Interviewer: What is the target, and where does the binder sit on it?

Designer: It is a DUF3006 domain-containing protein from Carnobacterium. The binder, a nanobody, lies against several strands and their neighbouring loops. The structures and binding outcomes here are all computed predictions, not measurements.

Interviewer: Here are the sequences, numbered sequentially along each chain rather than by an antibody scheme.

Target: MKMVLEEIEGDLARFIPDEGASFHVKKSLLPEKYQIGEVYEVTISEGQVSMIEPLKEETQERLAKMRQKRKKLLNKRKK

Starting binder: QVQLVESGGGLVQAGGSLRLSCAASGRTSSIQATGWFRQAPGKEREFVAAIIGVDGSTYYADSVKGRFTISRDNAKNTVYLQMNSLKPEDTAVYYCAAMVVFENLNPEENYDYWGQGTQVTVSS

Predicted starting complex, target first:
């Protein structure tokens, strides 16, 4: 399941999926070099988190789409 | 805070069916998973089934797979346990429980809020 790491508060990490409610886990389950705002693949197996891995390509694709949308909106306002 | 109230327990003959309900109130948006546990007389409380809030995926103890189905109605903040093909060994007090930080679904110590329990008795 693809989720964005939205927030770290104390020892808790909050993820936002594309659809549905937020997902809360212990910060200790994150990879050592986590980054807020990155997209992660979160895998649940046998009733527990088995993997949280960054999706670097997906993150960059989403950021590029946001920059393009912002650029179009700014050009529209200038006209 | 979260409050949980079970209902639907009772006496049923072997081979019969019951549906348990777990109604949640309070800060229900904080619930990450809802589980059912059961405790037979003289035994430790054991995991039965759970449903995960984020994706609705379900998990079952081996002893109930194929006979029990956990489901939810988000509009009513209610989780159900449909129990079919009941056996005398299913006789227990059934508890629903809610987890607000997602962890392993099996250990009862990972669940933060508990209902009062509802008795299920399966006669032979």
């Amino acid at each position: 399941m693809k989720m964005v790491l939205e927030e770290i508060e104390g020892d808790l990490a909050r993820f936002i999926p594309d659809e549905g409610a937020s997902f809360h886990v212990k910060k200790s389950l994150l990879p050592e070099k986590y980054q807020i705002g990155e997209v992660y693949e979160v895998t649940i197996s046998e009733g527990q988190v088995s993997m949280i891995e960054p999706l670097k390509e997906e993150t960059q694709e989403r950021l590029a789409k946001m920059r393009q949308k912002r650029k179009k909106l700014l050009n529209k306002r200038k006209k | 805070q979260v409050q949980l109230v079970e209902s639907g327990g009772g006496l049923v003959q072997a081979g019969g069916s019951l549906r348990l309900s777990c109604a949640a109130s309070g800060r229900t948006s904080s619930i990450q998973a809802t589980g059912w546990f059961r405790q037979a007389p003289g035994k430790e409380r054991e995991f039965v089934a759970a449903i995960i809030g984020v994706d609705g995926s379900t998990y079952y103890a081996d002893s109930v797979k194929g006979r029990f189905t956990i489901s939810r109605d988000n509009a009513k903040n209610t989780v159900y346990l449909q129990m079919n093909s009941l056996k005398p060994e299913d006789t227990a007090v059934y508890y629903c429980a809610a987890m607000v930080v997602f962890e392993n679904l099996n250990p009862e110590e990972n669940y933060d809020y508990w209902g009062q329990g509802t008795q299920v008795t399966v006669s032979s």

Each variant is compared with the working design, the best so far. What happens to affinity with the binder mutations V54→Y and F102→S?

Designer: Predicted affinity falls sharply. V54, in CDR2, rests against the target's M1, M3, P17 and F23. F102, in CDR3, lies against the target's F23, I44, Q48 and V49, and its backbone hydrogen-bonds to that of H24. The variant has no reliable pose, but tyrosine may crowd one largely hydrophobic patch while serine underfills the other.

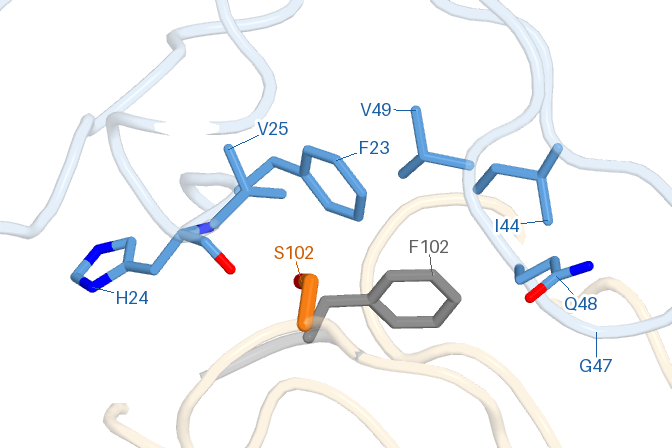
F102→S laid onto the earlier pose near target F23, I44 and V49, with the old side chain gray, the new one orange and target residues blue. Here and below, any dashes link polar atoms that lie close in one sampled model; the text counts only contacts that most of the models share.

Interviewer: Would Q32→L with F102→L bind weaker or stronger?

Designer: Much weaker, the prediction says. The binder's Q32, in CDR1, hydrogen-bonds to the backbone of target S22 and H24 and leans on F23 and H24. Leucine's side chain cannot form such bonds, and at 102 it lacks the flat ring. No dependable pose emerges, so either could be responsible.

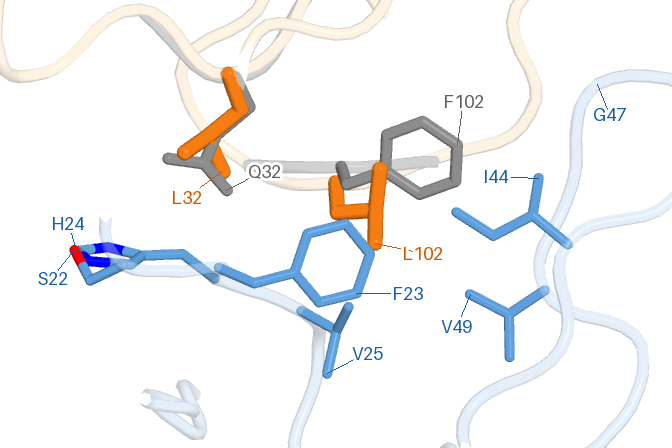
F102→L and Q32→L laid onto the earlier pose, near target S22, F23, H24 and V49.

Interviewer: With Q32→E and V54→L, does the binder hold on more firmly?

Designer: No, far less firmly, as modelled, and its placement is uncertain. Glutamate keeps glutamine's shape but cannot donate a hydrogen bond to a backbone carbonyl. Leucine stays hydrophobic but may be too long for valine's niche.

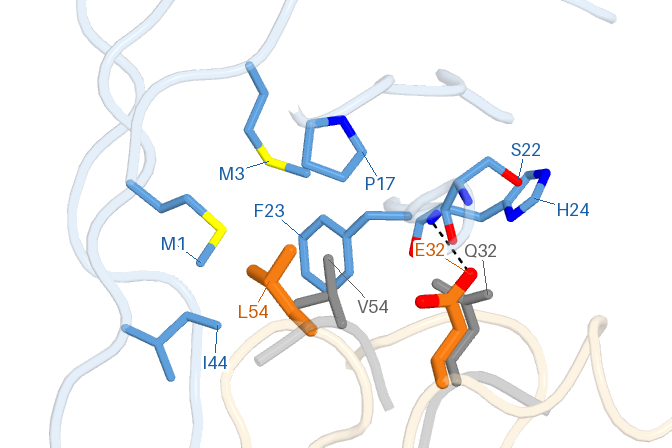
V54→L and Q32→E, with target M1, M3, P17, S22, F23 and H24.

Interviewer: A colleague thinks T34→V with V100→T binds more poorly. Is that true?

Designer: No, it is predicted to bind more strongly, and becomes the working design. Binder position 34, in CDR1, has no lasting target contact either way, and 100, in CDR3, only grazes the target's H24 before and after. The contacts don't explain the gain.

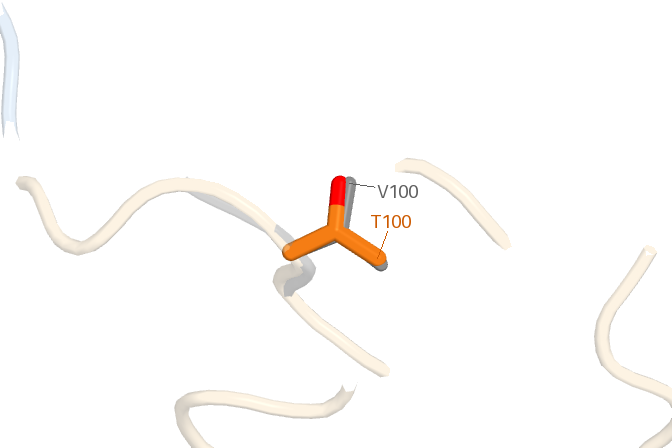
V100→T, with no target residue near enough to draw.

Interviewer: What do I52→V and F102→L do to affinity?

Designer: Computed affinity drops steeply, with no trustworthy pose. The binder's I52, in CDR2, touches the target's I44, as does F102. Shrinking both plausibly leaves that hydrophobic side chain poorly covered.

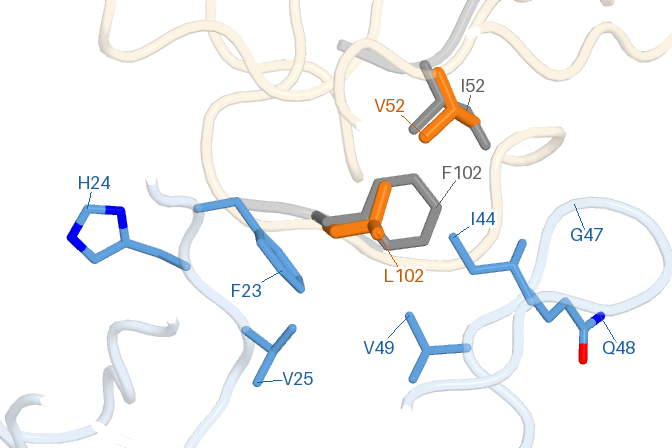
F102→L and I52→V, with target F23, I44, Q48 and V49.

Interviewer: Is T100→K with V101→A weaker or stronger?

Designer: Weaker, most likely. Lysine still only brushes target H24. The binder's V101 sits against target L12, V25 and K26, and the shorter alanine no longer reaches L12. CDR3 gains backbone hydrogen bonds, from F102 to target K26 and E103 to V49, and E103 meets L29. But Q32 loses its bond to S22, and V54 loses M3 and P17. The binder seems to shift, favoring CDR3 at the other loops' expense.

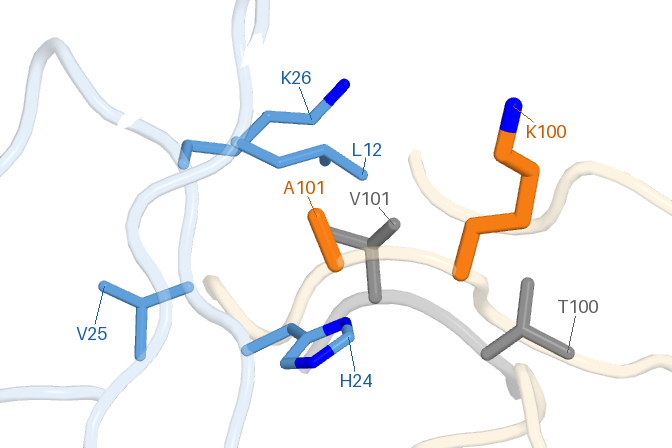
V101→A and T100→K, with target L12, H24, V25 and K26.

Interviewer: Do Q32→N and V54→W give a firmer hold?

Designer: No, the predicted hold is far looser, and the pose is unresolved. Asparagine keeps the amide but may be too short to reach the target backbone at S22 and H24. Tryptophan puts a large double ring where a small valine fits.

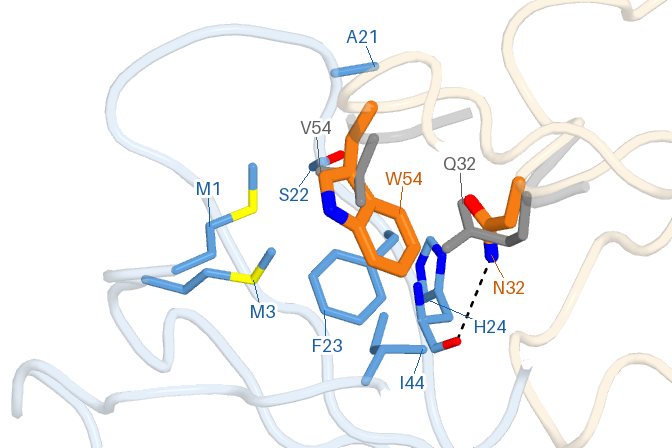
V54→W and Q32→N, with target M1, M3, S22, F23 and H24.

Interviewer: My colleague expects Y59→H with F102→M to bind more poorly. Do you agree?

Designer: Yes, the prediction agrees. Binder position 59, in CDR2, trades tyrosine's contact with target E46 for histidine's contact and hydrogen bond with the G47 backbone. Methionine keeps F23, V49 and the H24 backbone bond but loses I44 and Q48, and the binder's N104 stops resting against Q48. I infer that a flexible chain fills this space less well than the ring.

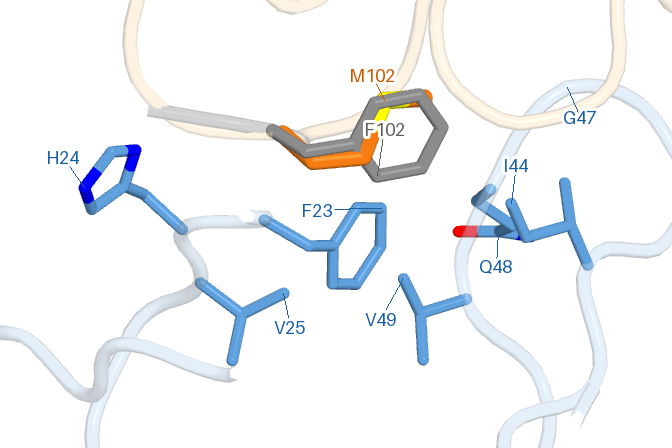
F102→M, with target F23, H24, I44, Q48 and V49.

Interviewer: How does affinity respond to V54→Q and V101→I?

Designer: It is expected to fall a long way, and the binder finds no clear position. Glutamine brings a polar amide to the hydrophobic patch around target M3 and F23, while isoleucine's extra carbon may crowd L12 and V25.

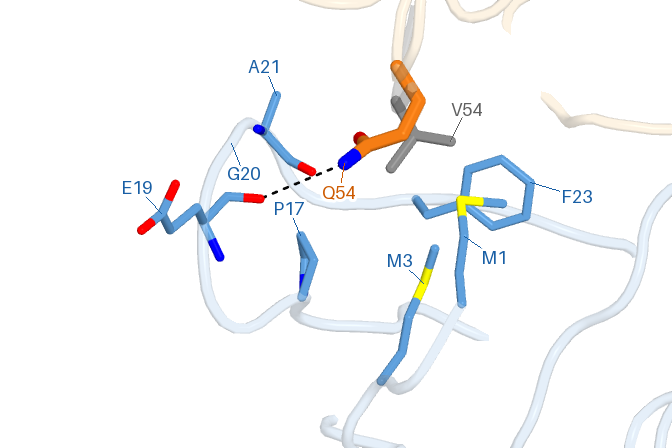
V54→Q, with target M1, M3, P17 and F23.

Interviewer: Would Q32→E with D55→I be weaker or stronger?

Designer: Much weaker, most likely. The binder's D55, in CDR2, lies against target M1, so isoleucine might seem a good match. But it comes with the loss of Q32's hydrogen-bond donor, and without a credible pose I can't separate the effects.

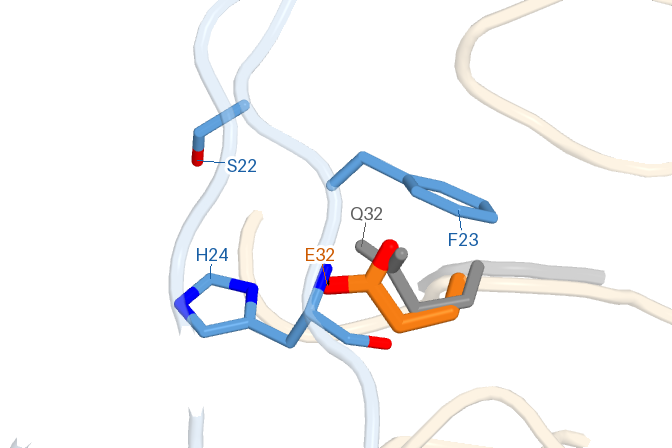
Q32→E, with target S22, F23 and H24.

Interviewer: Does the binder grip more firmly with V54→N and F102→T?

Designer: No, far less firmly in the prediction, which settles on no pose. Both mutations put small polar side chains against the target's F23 and its hydrophobic neighbours, where burying them is probably costly.

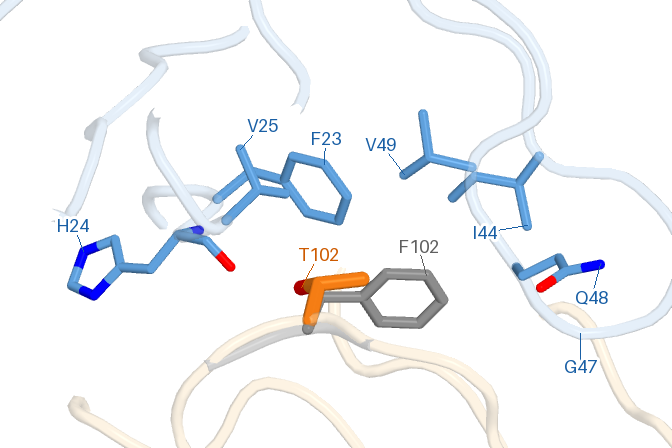
F102→T laid onto the earlier pose, near target F23, I44 and V49.

Interviewer: Is my colleague correct that Y59→K with N104→H binds more poorly?

Designer: No, modelled binding is stronger, and this becomes the working design. Lysine keeps tyrosine's contact with target E46 and adds a hydrogen bond to its backbone. A positive charge should also suit that acidic spot. In CDR3, histidine stays against target Q48 but loses asparagine's hydrogen bond to it. Lysine looks the likelier contributor, though the mutations come together.

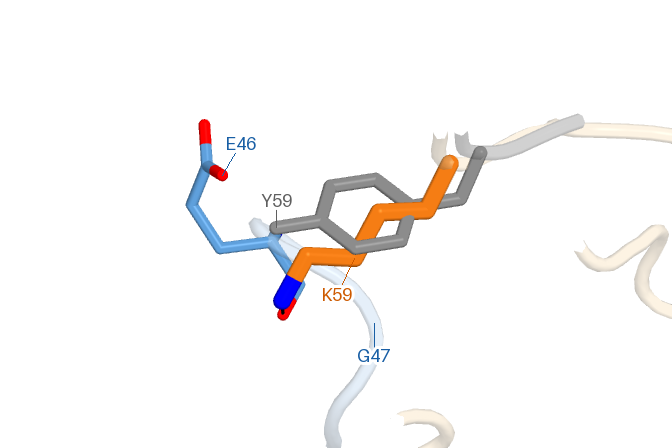
Y59→K, with target E46 and G47.

Interviewer: What happens to affinity with V101→G and F102→S?

Designer: Predicted affinity plunges, and no convincing pose remains. The pair strips away the CDR3 side chains that cover target L12, V25, F23 and V49, and glycine may also loosen the loop.

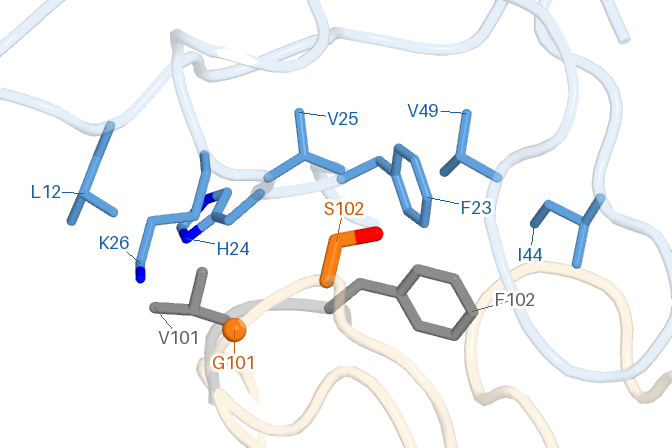
F102→S and V101→G laid onto the earlier pose, near target L12, F23, V25 and V49.

Interviewer: Would H104→N with L105→V bind weaker or stronger?

Designer: Stronger, by the prediction, so both carry into the working design. Restoring asparagine brings back the hydrogen bond to target Q48. Valine, like leucine, sits on target G47 and bonds to it backbone to backbone, and the binder's I52 now touches G47 too. The regained bond or a closer fit around the smaller valine could account for the gain.

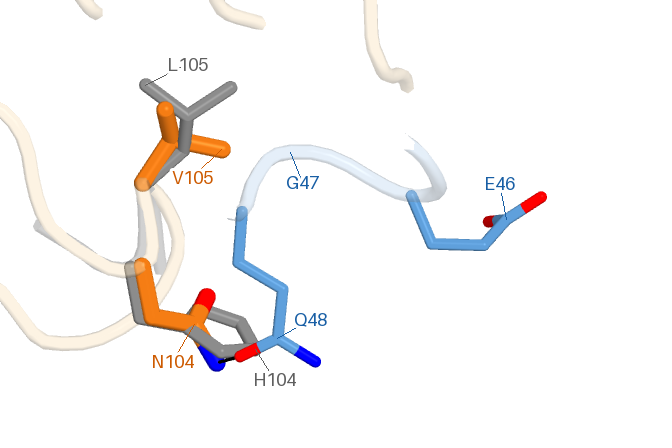
H104→N and L105→V, with target E46, G47 and Q48.

Interviewer: With K59→Y and F102→W, is the hold firmer?

Designer: No, it is computed to be much looser, with no reliable placement. The reversal removes the lysine that bonds to target E46. Tryptophan is still aromatic, but may be too broad for the space among F23, I44 and V49.

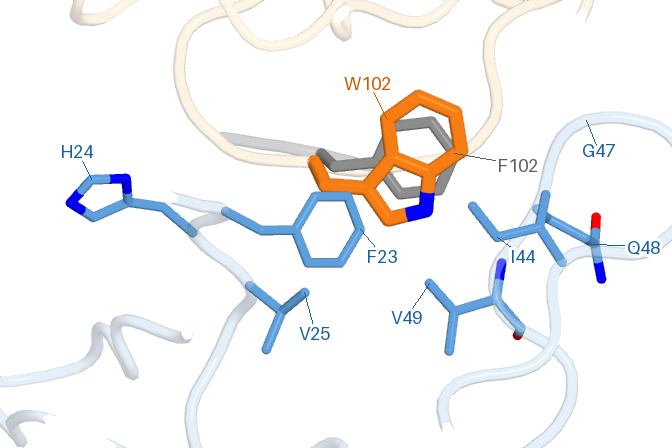
F102→W, with target F23, I44, Q48 and V49.

Interviewer: My colleague suspects D55→G with N104→D binds more poorly. What is your view?

Designer: Far more poorly, according to the prediction. Glycine all but loses the contact with target M1. Aspartate stays against Q48 without the hydrogen bond, and adds negative charge near the target's E46. The binder's K59 swaps its bond to the E46 backbone for a salt bridge with the side chain, which apparently doesn't compensate.

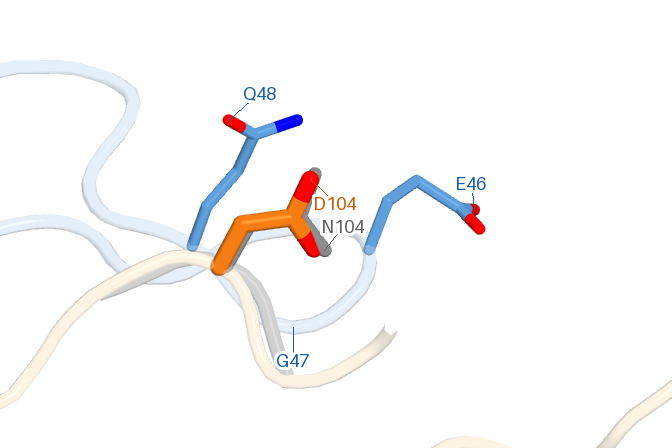
N104→D, with target E46, G47 and Q48.

Interviewer: Where does affinity go with F102→S and E103→Q?

Designer: Sharply down, as modelled. Serine keeps target F23 and the H24 backbone bond but loses I44, Q48 and V49. Binder position 103 only skims K26 and G47, plus Q48 as glutamine. K59 gains contact with G47, while V101 loses K26. The missing ring is the likelier cause, which suggests the backbone bond alone is not enough.

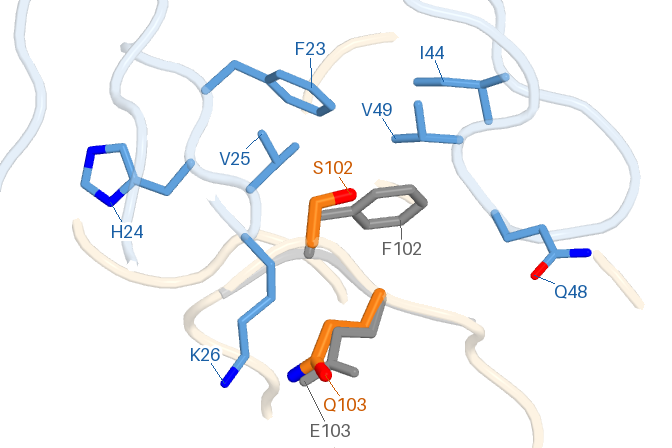
F102→S and E103→Q, with target F23, H24, K26, I44, Q48 and V49.

Interviewer: Is V54→P with F102→W weaker or stronger?

Designer: Much weaker, most likely, and the pose is in doubt. Proline is close to valine in size but constrains the backbone and could bend CDR2 away from target M3 and F23. Tryptophan may again crowd its neighbours.

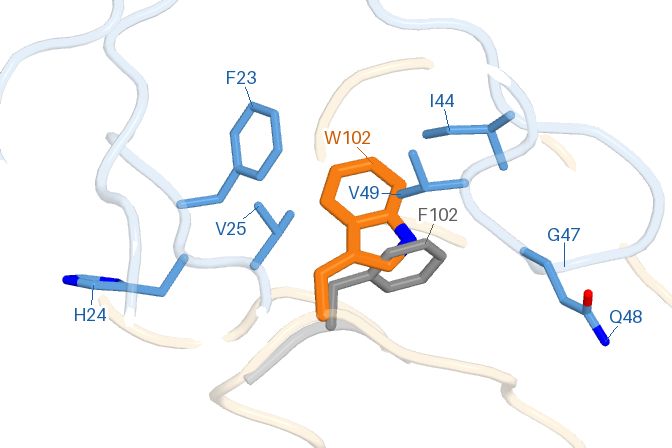
F102→W, with target F23, I44, Q48 and V49.

Interviewer: Which design comes out best overall?

Designer: The one carrying T34→V, Y59→K, V100→T and L105→V, with N104 restored. It is predicted to bind far better than the start, and its interface is modelled with confidence.

Final binder: QVQLVESGGGLVQAGGSLRLSCAASGRTSSIQAVGWFRQAPGKEREFVAAIIGVDGSTKYADSVKGRFTISRDNAKNTVYLQMNSLKPEDTAVYYCAAMTVFENVNPEENYDYWGQGTQVTVSS

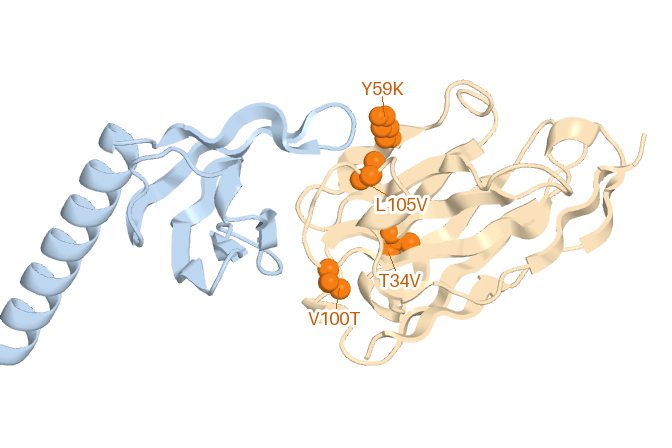
The whole final complex, with the target pale blue, the binder pale orange and the side chains that differ from the start as orange spheres.

Interviewer: What does this target want from a binder?

Designer: The predictions favor a closely fitted hydrophobic centre around the target's F23. That means phenylalanine at binder position 102, reaching I44 and V49, and compact valine at 54, against M1, M3 and P17. Alongside them, V101 covers target L12 and V25, I52 covers I44, and D55 rests on M1.

Around that centre, they favor hydrogen bonds: glutamine at 32 to the target backbone at S22 and H24, lysine at 59 to the E46 backbone, and asparagine at 104 to Q48. The binder's backbone pairs with H24 at position 102 and with G47 at 105, where valine suffices.

They disfavor changing the size or polarity of 54 and 102, shrinking 101, and replacing the amide at 32 or 104 with an acid. Since mutations come in pairs, these preferences are inferences. Still, every variant that alters 32, 54, 101 or 102 is predicted to bind worse, and the gains all come from positions at the rim of the interface or outside it.